# Fitting an antibody to the loops of ClpS

An aspartate sits in a loop of ClpS, flanked by a second aspartate and a phenylalanine, so that negative charge and an aromatic ring lie side by side. The target is the ATP-dependent Clp protease adapter protein ClpS from an unclassified Candidatus Pelagibacter, and the binder is an antibody Fv. All structures and binding effects here are computed rather than measured, and may be mistaken.

Target sequence: MNNLLKLPKNIRKKKINAPKKIALYLLNDDFTSMDFVVKILIMYFNKHNHEAEKLMIKVHTYGKALCGIYSLDIGITKRNAVNKYSRDNSYPLKCISKKI

Starting antibody: VH: EVQLVESGGGLVKPGGSLRLSCAASGYSSSNKATHWVRQAPGKGLEWIGYIHTNSGFPHYNEKFKTRFTISVDKAKNSAYLQMNSLRAEDTAVYYCTRAEYDKRAFDYWGQGTLVTVSS VL: DIQMTQSPSSLSASVGDRVTITCRASEDIEDGLAWYQQKPGKVPKLLIYDASKLQTGVPSRFSGTGSGTDYTLTISSLQPEDVATYFCQQYLMYPRTFGQGTKLEIK

Predicted starting complex, target first:
Amino acid sequence: MNNLLKLPKNIRKKKINAPKKIALYLLNDDFTSMDFVVKILIMYFNKHNHEAEKLMIKVHTYGKALCGIYSLDIGITKRNAVNKYSRDNSYPLKCISKKI
Amino acid sequence: EVQLVESGGGLVKPGGSLRLSCAASGYSSSNKATHWVRQAPGKGLEWIGYIHTNSGFPHYNEKFKTRFTISVDKAKNSAYLQMNSLRAEDTAVYYCTRAEYDKRAFDYWGQGTLVTVSS
Amino acid sequence: DIQMTQSPSSLSASVGDRVTITCRASEDIEDGLAWYQQKPGKVPKLLIYDASKLQTGVPSRFSGTGSGTDYTLTISSLQPEDVATYFCQQYLMYPRTFGQGTKLEIK
């Protein structure tokens, strides 16, 4: 149980060593179906249907879309899982990561 | 092997319109996209936009969005570029292109069709 | 829009020379880069995709390297048939954009 009198000083000044974050993007390609992109966004990025459809449209219109920001370990695991699942379903859909 | 053939180019006066066709043969994937790229004489390449043959939903380089329309006829395995309000700077060879599976780069190019916009 | 800047605009080299052409993107393109060769009077032909992957049927003297914003096409030993204009192209984002081209000639 943390002591509240000790906690405020350290917490208020801790931003110096914030954990690294990683941004995940889906890239558009000429072969992956729109429905599969929506499925990925729901299954792996916890988007609701309407939000997933909006992001899928963004992938198509801009070439990529931000799908979420995660801690480094979670983000890398999720990127690899999305890419593996895509290949297992015979789609070339690519998820990339960028440290922020 | 994929083969792409453009047609419909020609001479047109400024302010006129032309419709280009891109006929594809050699495979029947419903998830393929057709891109349009142009090259002014002696100049570089410029991407115009693309369309998925299955969905028929087009995407444009913003530069062309108000004057050019991309469409598809899935039954004919053909894509079209409708060009309106043509200007002298639209003079170019117009190509249609496609990518093979697992590529985003263009590995299939048609022979091109020349559009000349001149008084 | 991501701008692609090639250098040099033109160059002359002798048969057997090592030739390099560079391409700089205005922002990180995550290896979403292709190199095309366009011989005089011909349509563009894909040489390299994903920055470093050699297209089927392209001679092994062609190679691509680089990452981030800086990419290089190398011809290890120039041949007479390599006279062409070379273009880079990014495909990370729309609009897809091309470099302005590099015209390669034989001395």
């Amino acid at each position: 149980m943390n002591n509240l009198l000790k906690l405020p000083k350290n917490i208020r000044k801790k931003k110096i060593n914030a954990p690294k974050k990683i941004a995940l993007y889906l890239l558009n390609d000429d072969f992956t179906s729109m429905d599969f992109v929506v499925k990925i966004l729901i299954m792996y990025f916890n988007k609701h249907n309407h939000e997933a459809e909006k992001l899928m449209i963004k992938v198509h219109t801009y070439g990529k879309a931000l799908c979420g920001i995660y801690s480094l370990d979670i983000g890398i695991t999720k990127r690899n899982a999305v890419n593996k699942y895509s290949r297992d379903n015979s789609y070339p859909l690519k998820c990339i990561s960028k440290k922020i | 092997e994929v083969q792409l053939v453009e047609s419909g180019g020609g001479l047109v006066k400024p302010g006129g319109s032309l419709r280009l066709s891109c006929a594809a043969s050699g495979y029947s994937s419903s998830n393929k996209a057709t891109h349009w790229v142009r090259q002014a004489p002696g100049k570089g390449l410029e991407w115009i936009g693309y369309i998925h043959t299955n969905s028929g939903f087009p995407h444009y380089n913003e530069k062309f969005k108000t004057r050019f329309t991309i469409s598809v006829d899935k039954a004919k395995n053909s894509a079209y570029l409708q060009m309106n309000s043509l200007r002298a700077e639209d003079t170019a060879v117009y190509y249609c292109t496609r990518a093979e599976y697992d590529k985003r780069a263009f590995d299939y190019w048609g022979q091109g069709t020349l559009v000349t916009v001149s008084s | 829009d991501i701008q692609m800047t090639q250098s040099p605009s033109s160059l002359s080299a002798s048969v057997g020379d090592r030739v390099t052409i560079t391409c700089r993107a205005s922002e990180d393109i995550e290896d979403g880069l292709a190199w095309y060769q366009q011989k005089p009077g011909k349509v563009p032909k894909l040489l390299i995709y994903d920055a470093s992957k050699l297209q089927t049927g392209v001679p092994s003297r062609f190679s691509g390297t680089g990452s981030g914003t800086d990419y290089t096409l190398t011809i290890s030993s120039l041949q007479p048939e390599d006279v062409a204009t070379y273009f880079c192209q990014q495909y990370l984002m729309y609009p897809r954009t091309f470099g302005q081209g590099t015209k390669l000639e034989i001395k």

Numbering runs sequentially along each chain, without an antibody numbering scheme. Antibody residues are marked heavy or light. Each candidate is made from and compared with the baseline, the best design so far.

## 1. Light L92→R

Problem: Light L92, in CDR-L3, rests against target L27. What happens with a long, charged arginine here?

Solution: The edit is predicted to be severely damaging, and no reliable bound arrangement emerges. Arginine probably makes a poor partner for the nonpolar target leucine. Light L92 stays.

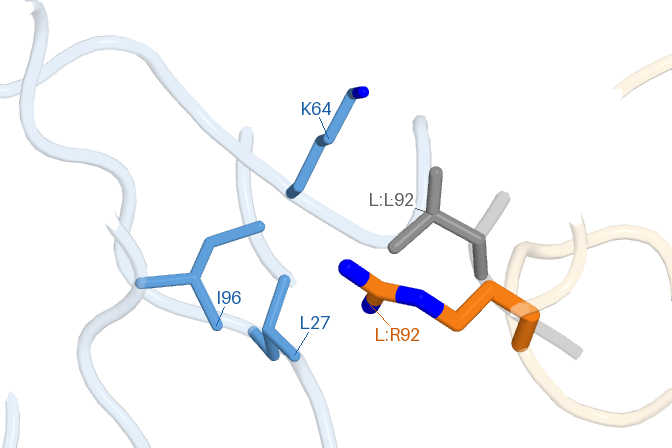
Light L92→R near target L27, K64 and I96, with the old side chain gray, the new one orange and target residues blue. Only one of the repeated predictions is pictured each time, with dashes for its possible hydrogen bonds; a bond that most other predictions lack is treated as absent in the text.

## 2. Light Y94→W

Problem: Light Y94, in CDR-L3, hydrogen-bonds to target N28, pairs backbones with Y62, and lies against Y62 and G63. How does tryptophan compare?

Solution: Tryptophan is predicted to be highly damaging, and the complex cannot be modelled with confidence. Its larger ring and lack of a hydroxyl may both spoil the fit. The tyrosine remains.

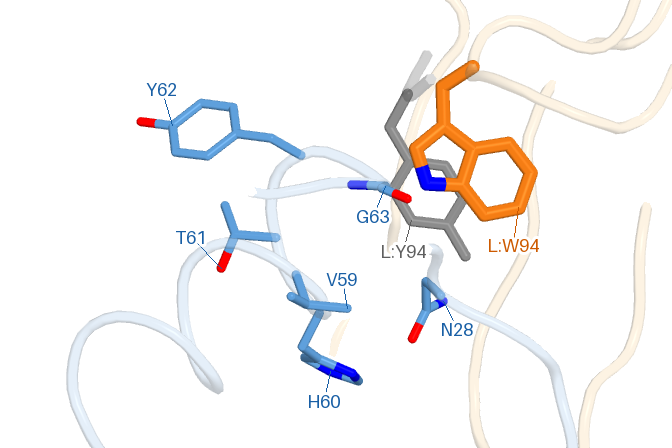
Light Y94→W beside target N28, Y62 and G63.

## 3. Heavy H52→S

Problem: Heavy H52, in CDR-H2, contacts target D30 and H60. What follows from shrinking it to serine?

Solution: The change is predicted to be damaging and is dropped. Serine keeps no consistent target contact, presumably because it is too short.

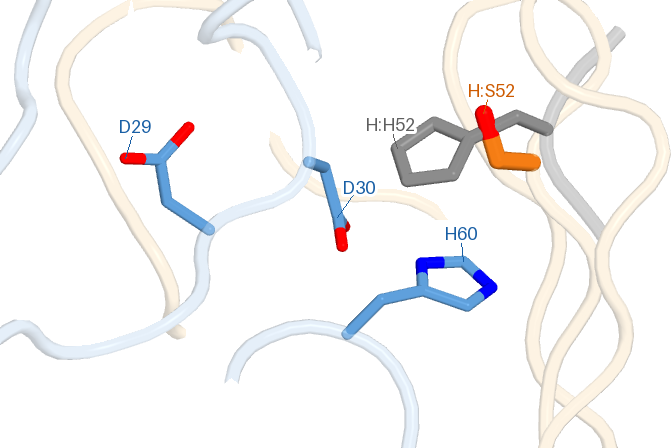
Heavy H52→S with target D29, D30 and H60.

## 4. Heavy H52→R

Problem: The same histidine, lying against target D30 and H60, now becomes arginine. How does a longer side chain fare?

Solution: Arginine is predicted to be advantageous and enters the baseline. It still meets target H60 and hydrogen-bonds to the backbone of D29 and T32, although heavy N31 loses contact with target F31. The likely benefit is a guanidinium group that reaches backbone carbonyls in an acidic loop.

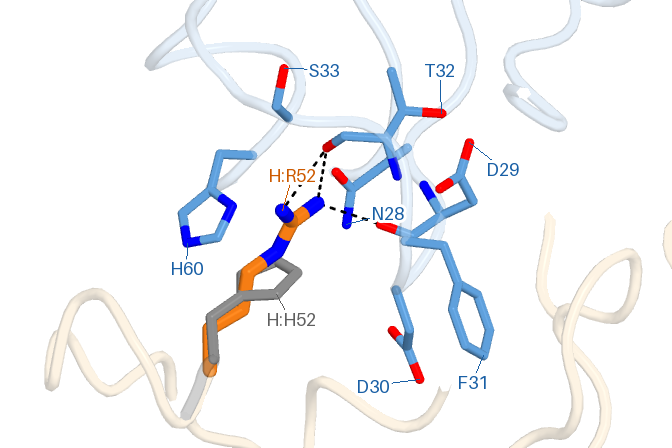
Heavy H52→R among target D29, D30, T32 and H60.

## 5. Heavy E100→A

Problem: Heavy E100, in CDR-H3, only grazes target F31. Does trimming it to alanine matter?

Solution: The edit is predicted to be advantageous and is carried forward. Alanine also just grazes target F31, while heavy H35 gains packing against target D30. Removing bulk, or negative charge near the acidic loop, may help the neighbours settle.

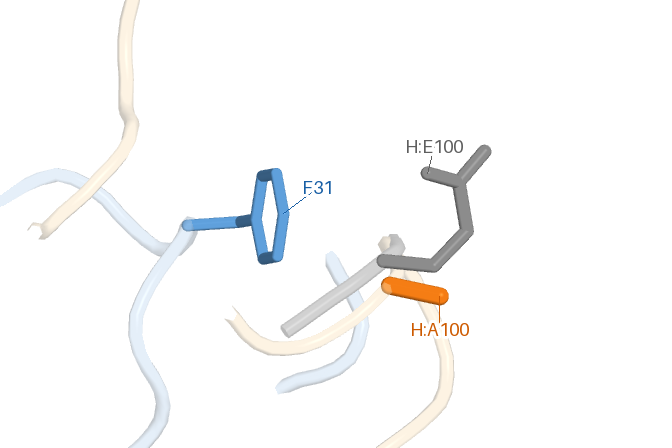
Heavy E100→A next to target F31.

## 6. Heavy R52→N

Problem: Heavy R52 now bonds to the backbone of target D29 and T32 and touches D30 and H60. What does asparagine, another hydrogen-bond donor, do here?

Solution: It is predicted to be damaging, so arginine stays. Asparagine merely brushes target D30, and packing is lost between heavy H35 and target D30 and between light Y94 and target N28. Its amide apparently lacks the reach for the backbone bonds.

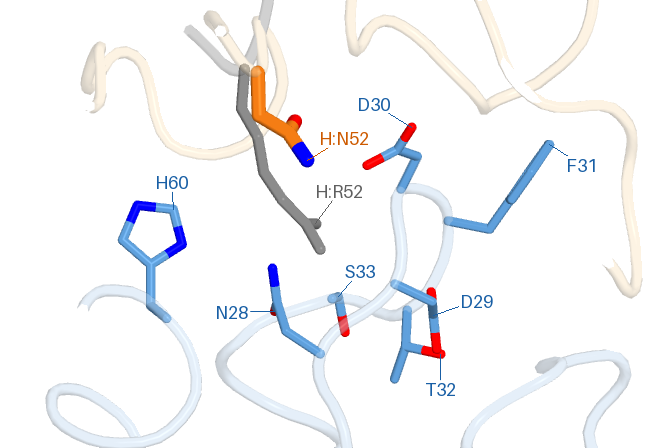
Heavy R52→N with target D29, D30, T32 and H60.

## 7. Heavy R52→T

Problem: Heavy R52 spans from the target's D29–T32 loop to H60. What if a compact, branched threonine takes its place?

Solution: This candidate is predicted to be damaging and is set aside. Threonine hardly reaches target M34 and H60. Heavy F57 gains contacts with both, but these seem not to repay the lost hydrogen bonds.

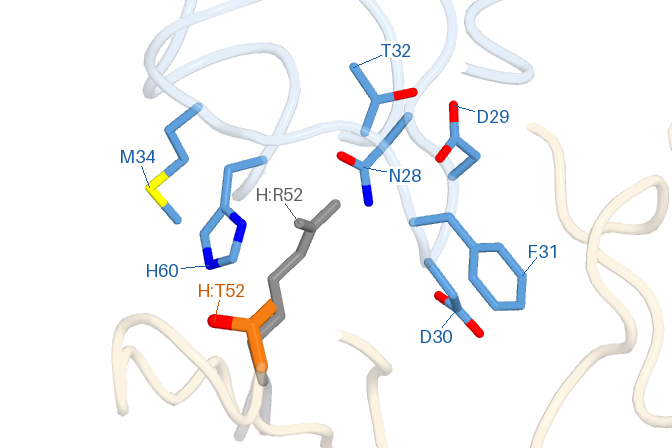
Heavy R52→T near target D29, T32, M34 and H60.

## 8. Heavy A100→T

Problem: Heavy A100 makes only glancing contact with target F31. How does the slightly larger threonine fare?

Solution: Threonine is predicted to be strongly damaging, and alanine stays. The glancing contact persists, heavy R52 gains a hydrogen bond to target N28, and light L92 loses contact with target K64. These shifts do not readily explain so large an effect; branching may disturb the shape of CDR-H3.

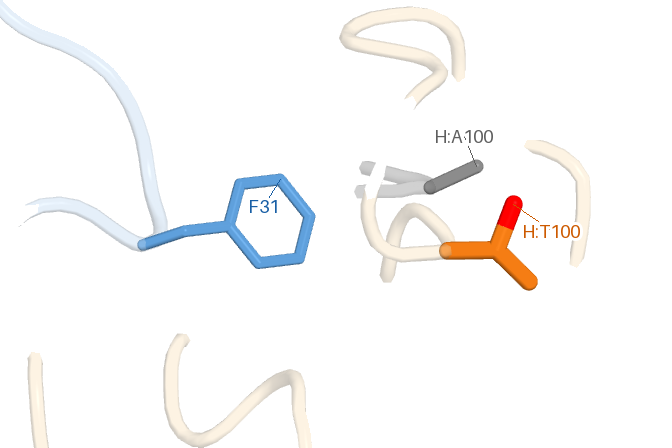
Heavy A100→T beside target F31.

## 9. Heavy S29→F

Problem: Heavy S29, in CDR-H1, lightly brushes target F31. What comes of giving this position a phenylalanine ring of its own?

Solution: The edit is predicted to be damaging and is not kept. The ring finds no lasting target partner. Heavy F57 gains contact with target H60 while light L92 loses target K64, suggesting an indirect shift in how the antibody sits.

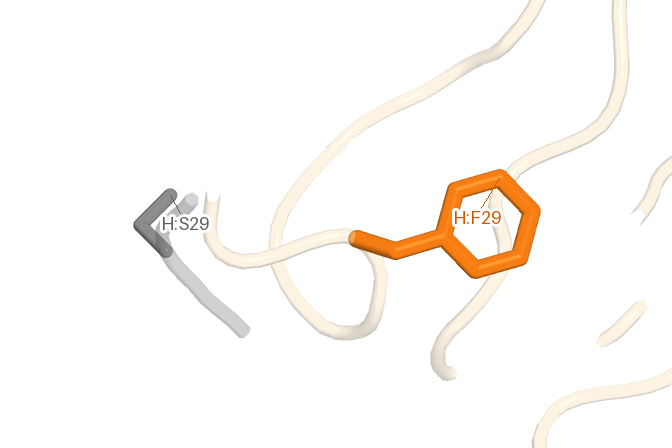
Heavy S29→F, with the old binder laid onto the new pose and no target residue close enough to draw.

## 10. Heavy H35→Y

Problem: Heavy H35, in CDR-H1, presses against target D30 and hydrogen-bonds to it. Tyrosine also offers a ring and a donor, so how does it compare?

Solution: The swap is predicted to be severely damaging, leaving no dependable model of the complex. Tyrosine is probably too long for the space beside target D30. Histidine is retained.

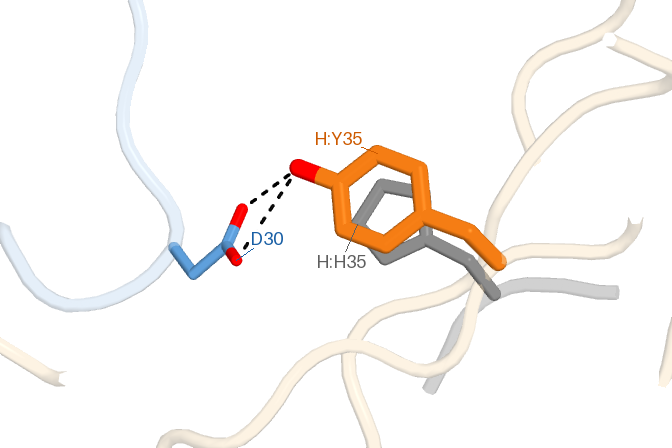
Heavy H35→Y with target D30.

## 11. Heavy H59→S

Problem: Heavy H59, in CDR-H2, leans on T61 in a target helix. What is the effect of serine?

Solution: Serine is predicted to be advantageous and joins the baseline. It hydrogen-bonds to the backbone of target T61, and heavy F57 gains packing against target M34 and I57. The smaller residue plausibly lets CDR-H2 sit closer.

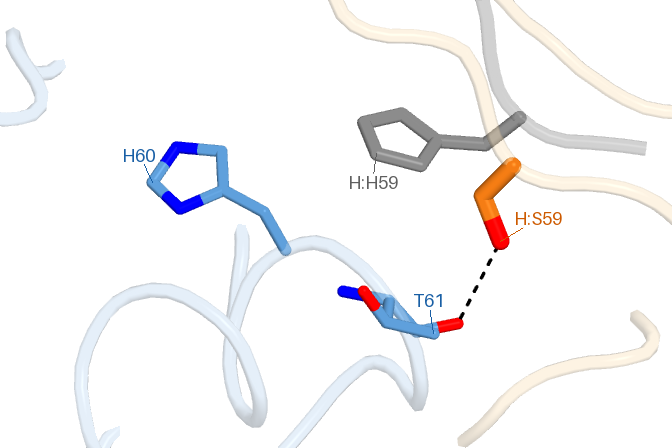
Heavy H59→S beside target H60 and T61.

## 12. Heavy S59→K

Problem: Heavy S59 bonds to the backbone of target T61. What changes with a long, flexible lysine?

Solution: Lysine is predicted to be highly damaging, so serine stays. It keeps a bond to that backbone and adds packing against target T61. However, heavy Y50 loses its bond to the backbone of target H60, and heavy F57 loses target I57. The extra length or charge seems to unsettle its neighbours.

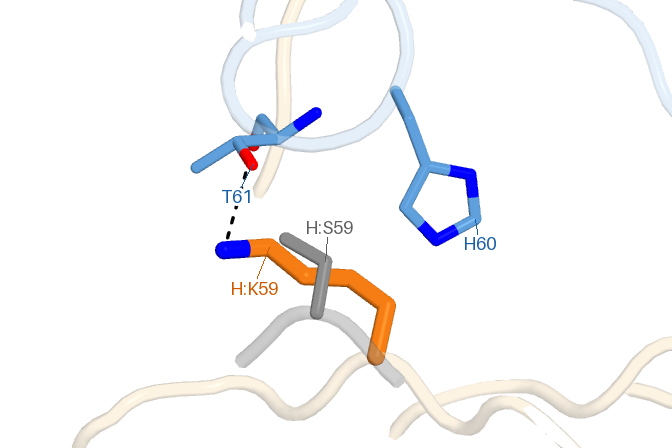
Heavy S59→K beside target H60 and T61.

## 13. Heavy A99→Y

Problem: Heavy A99, in CDR-H3, scarcely reaches target D30 and F31. What happens when it grows into tyrosine?

Solution: The edit is predicted to be strongly damaging and is discarded. Tyrosine touches and hydrogen-bonds to target D30, and heavy Y50 and R52 gain contacts on that loop. Yet heavy Y50 and S59 lose their bonds to the backbone of target H60 and T61, and heavy F57 leaves target I57. The bulky ring may tip the antibody away from the helix.

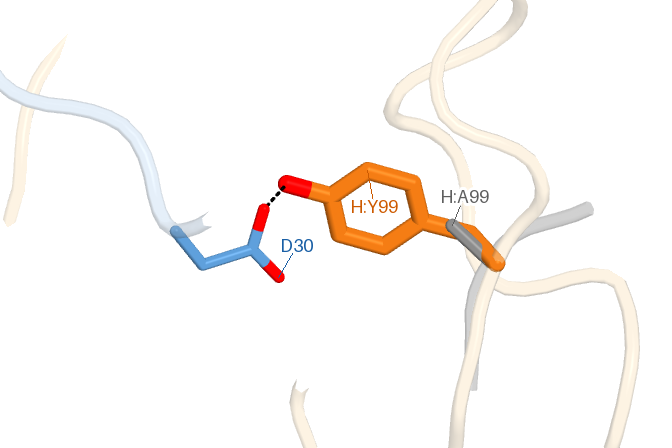
Heavy A99→Y at target D30, with the old binder laid onto the new pose.

## 14. Light E30→H

Problem: Light E30, in CDR-L1, lies against I96 on a target strand. Does histidine make a difference?

Solution: Histidine is predicted to be tolerated, with no clear change, and the baseline keeps glutamate. The ring touches target I96 and also K98, an extra contact that apparently brings little net benefit.

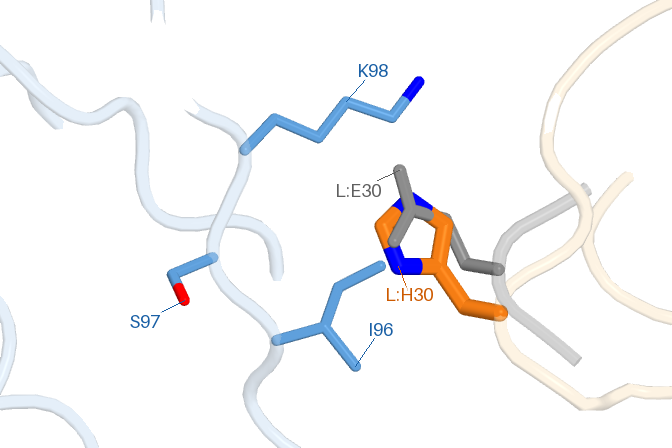
Light E30→H along target I96, S97 and K98.

## 15. Heavy A99→T

Problem: Heavy A99 still only skims target D30 and F31. What does threonine do in its place?

Solution: Threonine is predicted to be advantageous and becomes part of the baseline. Like tyrosine, it touches and hydrogen-bonds to target D30, but the helix contacts survive. It probably supplies a hydroxyl at a size that fits.

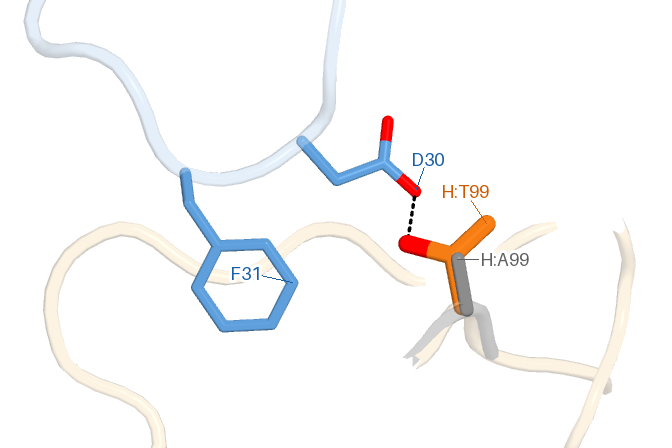
Heavy A99→T near target D30 and F31.

## The resulting antibody

The best design carries heavy H52→R + H59→S + A99→T + E100→A, with the light chain unchanged. Together these edits are predicted to be strongly advantageous over the start, and the interface is modelled with confidence.

Final antibody: VH: EVQLVESGGGLVKPGGSLRLSCAASGYSSSNKATHWVRQAPGKGLEWIGYIRTNSGFPSYNEKFKTRFTISVDKAKNSAYLQMNSLRAEDTAVYYCTRTAYDKRAFDYWGQGTLVTVSS VL: DIQMTQSPSSLSASVGDRVTITCRASEDIEDGLAWYQQKPGKVPKLLIYDASKLQTGVPSRFSGTGSGTDYTLTISSLQPEDVATYFCQQYLMYPRTFGQGTKLEIK

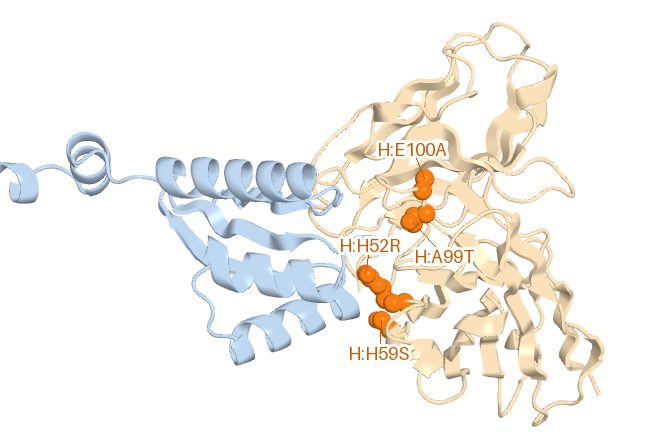
The whole final complex, with the target pale blue, the antibody pale orange and the changed side chains as orange spheres.

## What ClpS wants from a binder

At the target's acidic loop, the predictions favor hydrogen-bond donors of suitable length: histidine at heavy 35 and threonine at heavy 99 for target D30, and arginine at heavy 52 for the backbone of target D29 and T32. Alanine is preferred at heavy 100, next to heavy Y101, whose ring covers target F31 and P92.

Along the target helix, they favor a small serine at heavy 59, with heavy Y50 bonding to target H60 and N28 and heavy F57 covering target M34, I57 and H60. The light chain contributes leucine at 92 against target L27 and tyrosine at 94 against target N28, Y62 and G63, while light 30 accepts glutamate or histidine.

The predictions argue against short side chains at heavy 52, larger rings at heavy 35 or light 94, and long cations at heavy 59 or light 92. They also disfavor phenylalanine at heavy 29, glutamate or threonine at heavy 100, and tyrosine at heavy 99. The favored binder gains contacts on the loop while keeping its hold on the helix.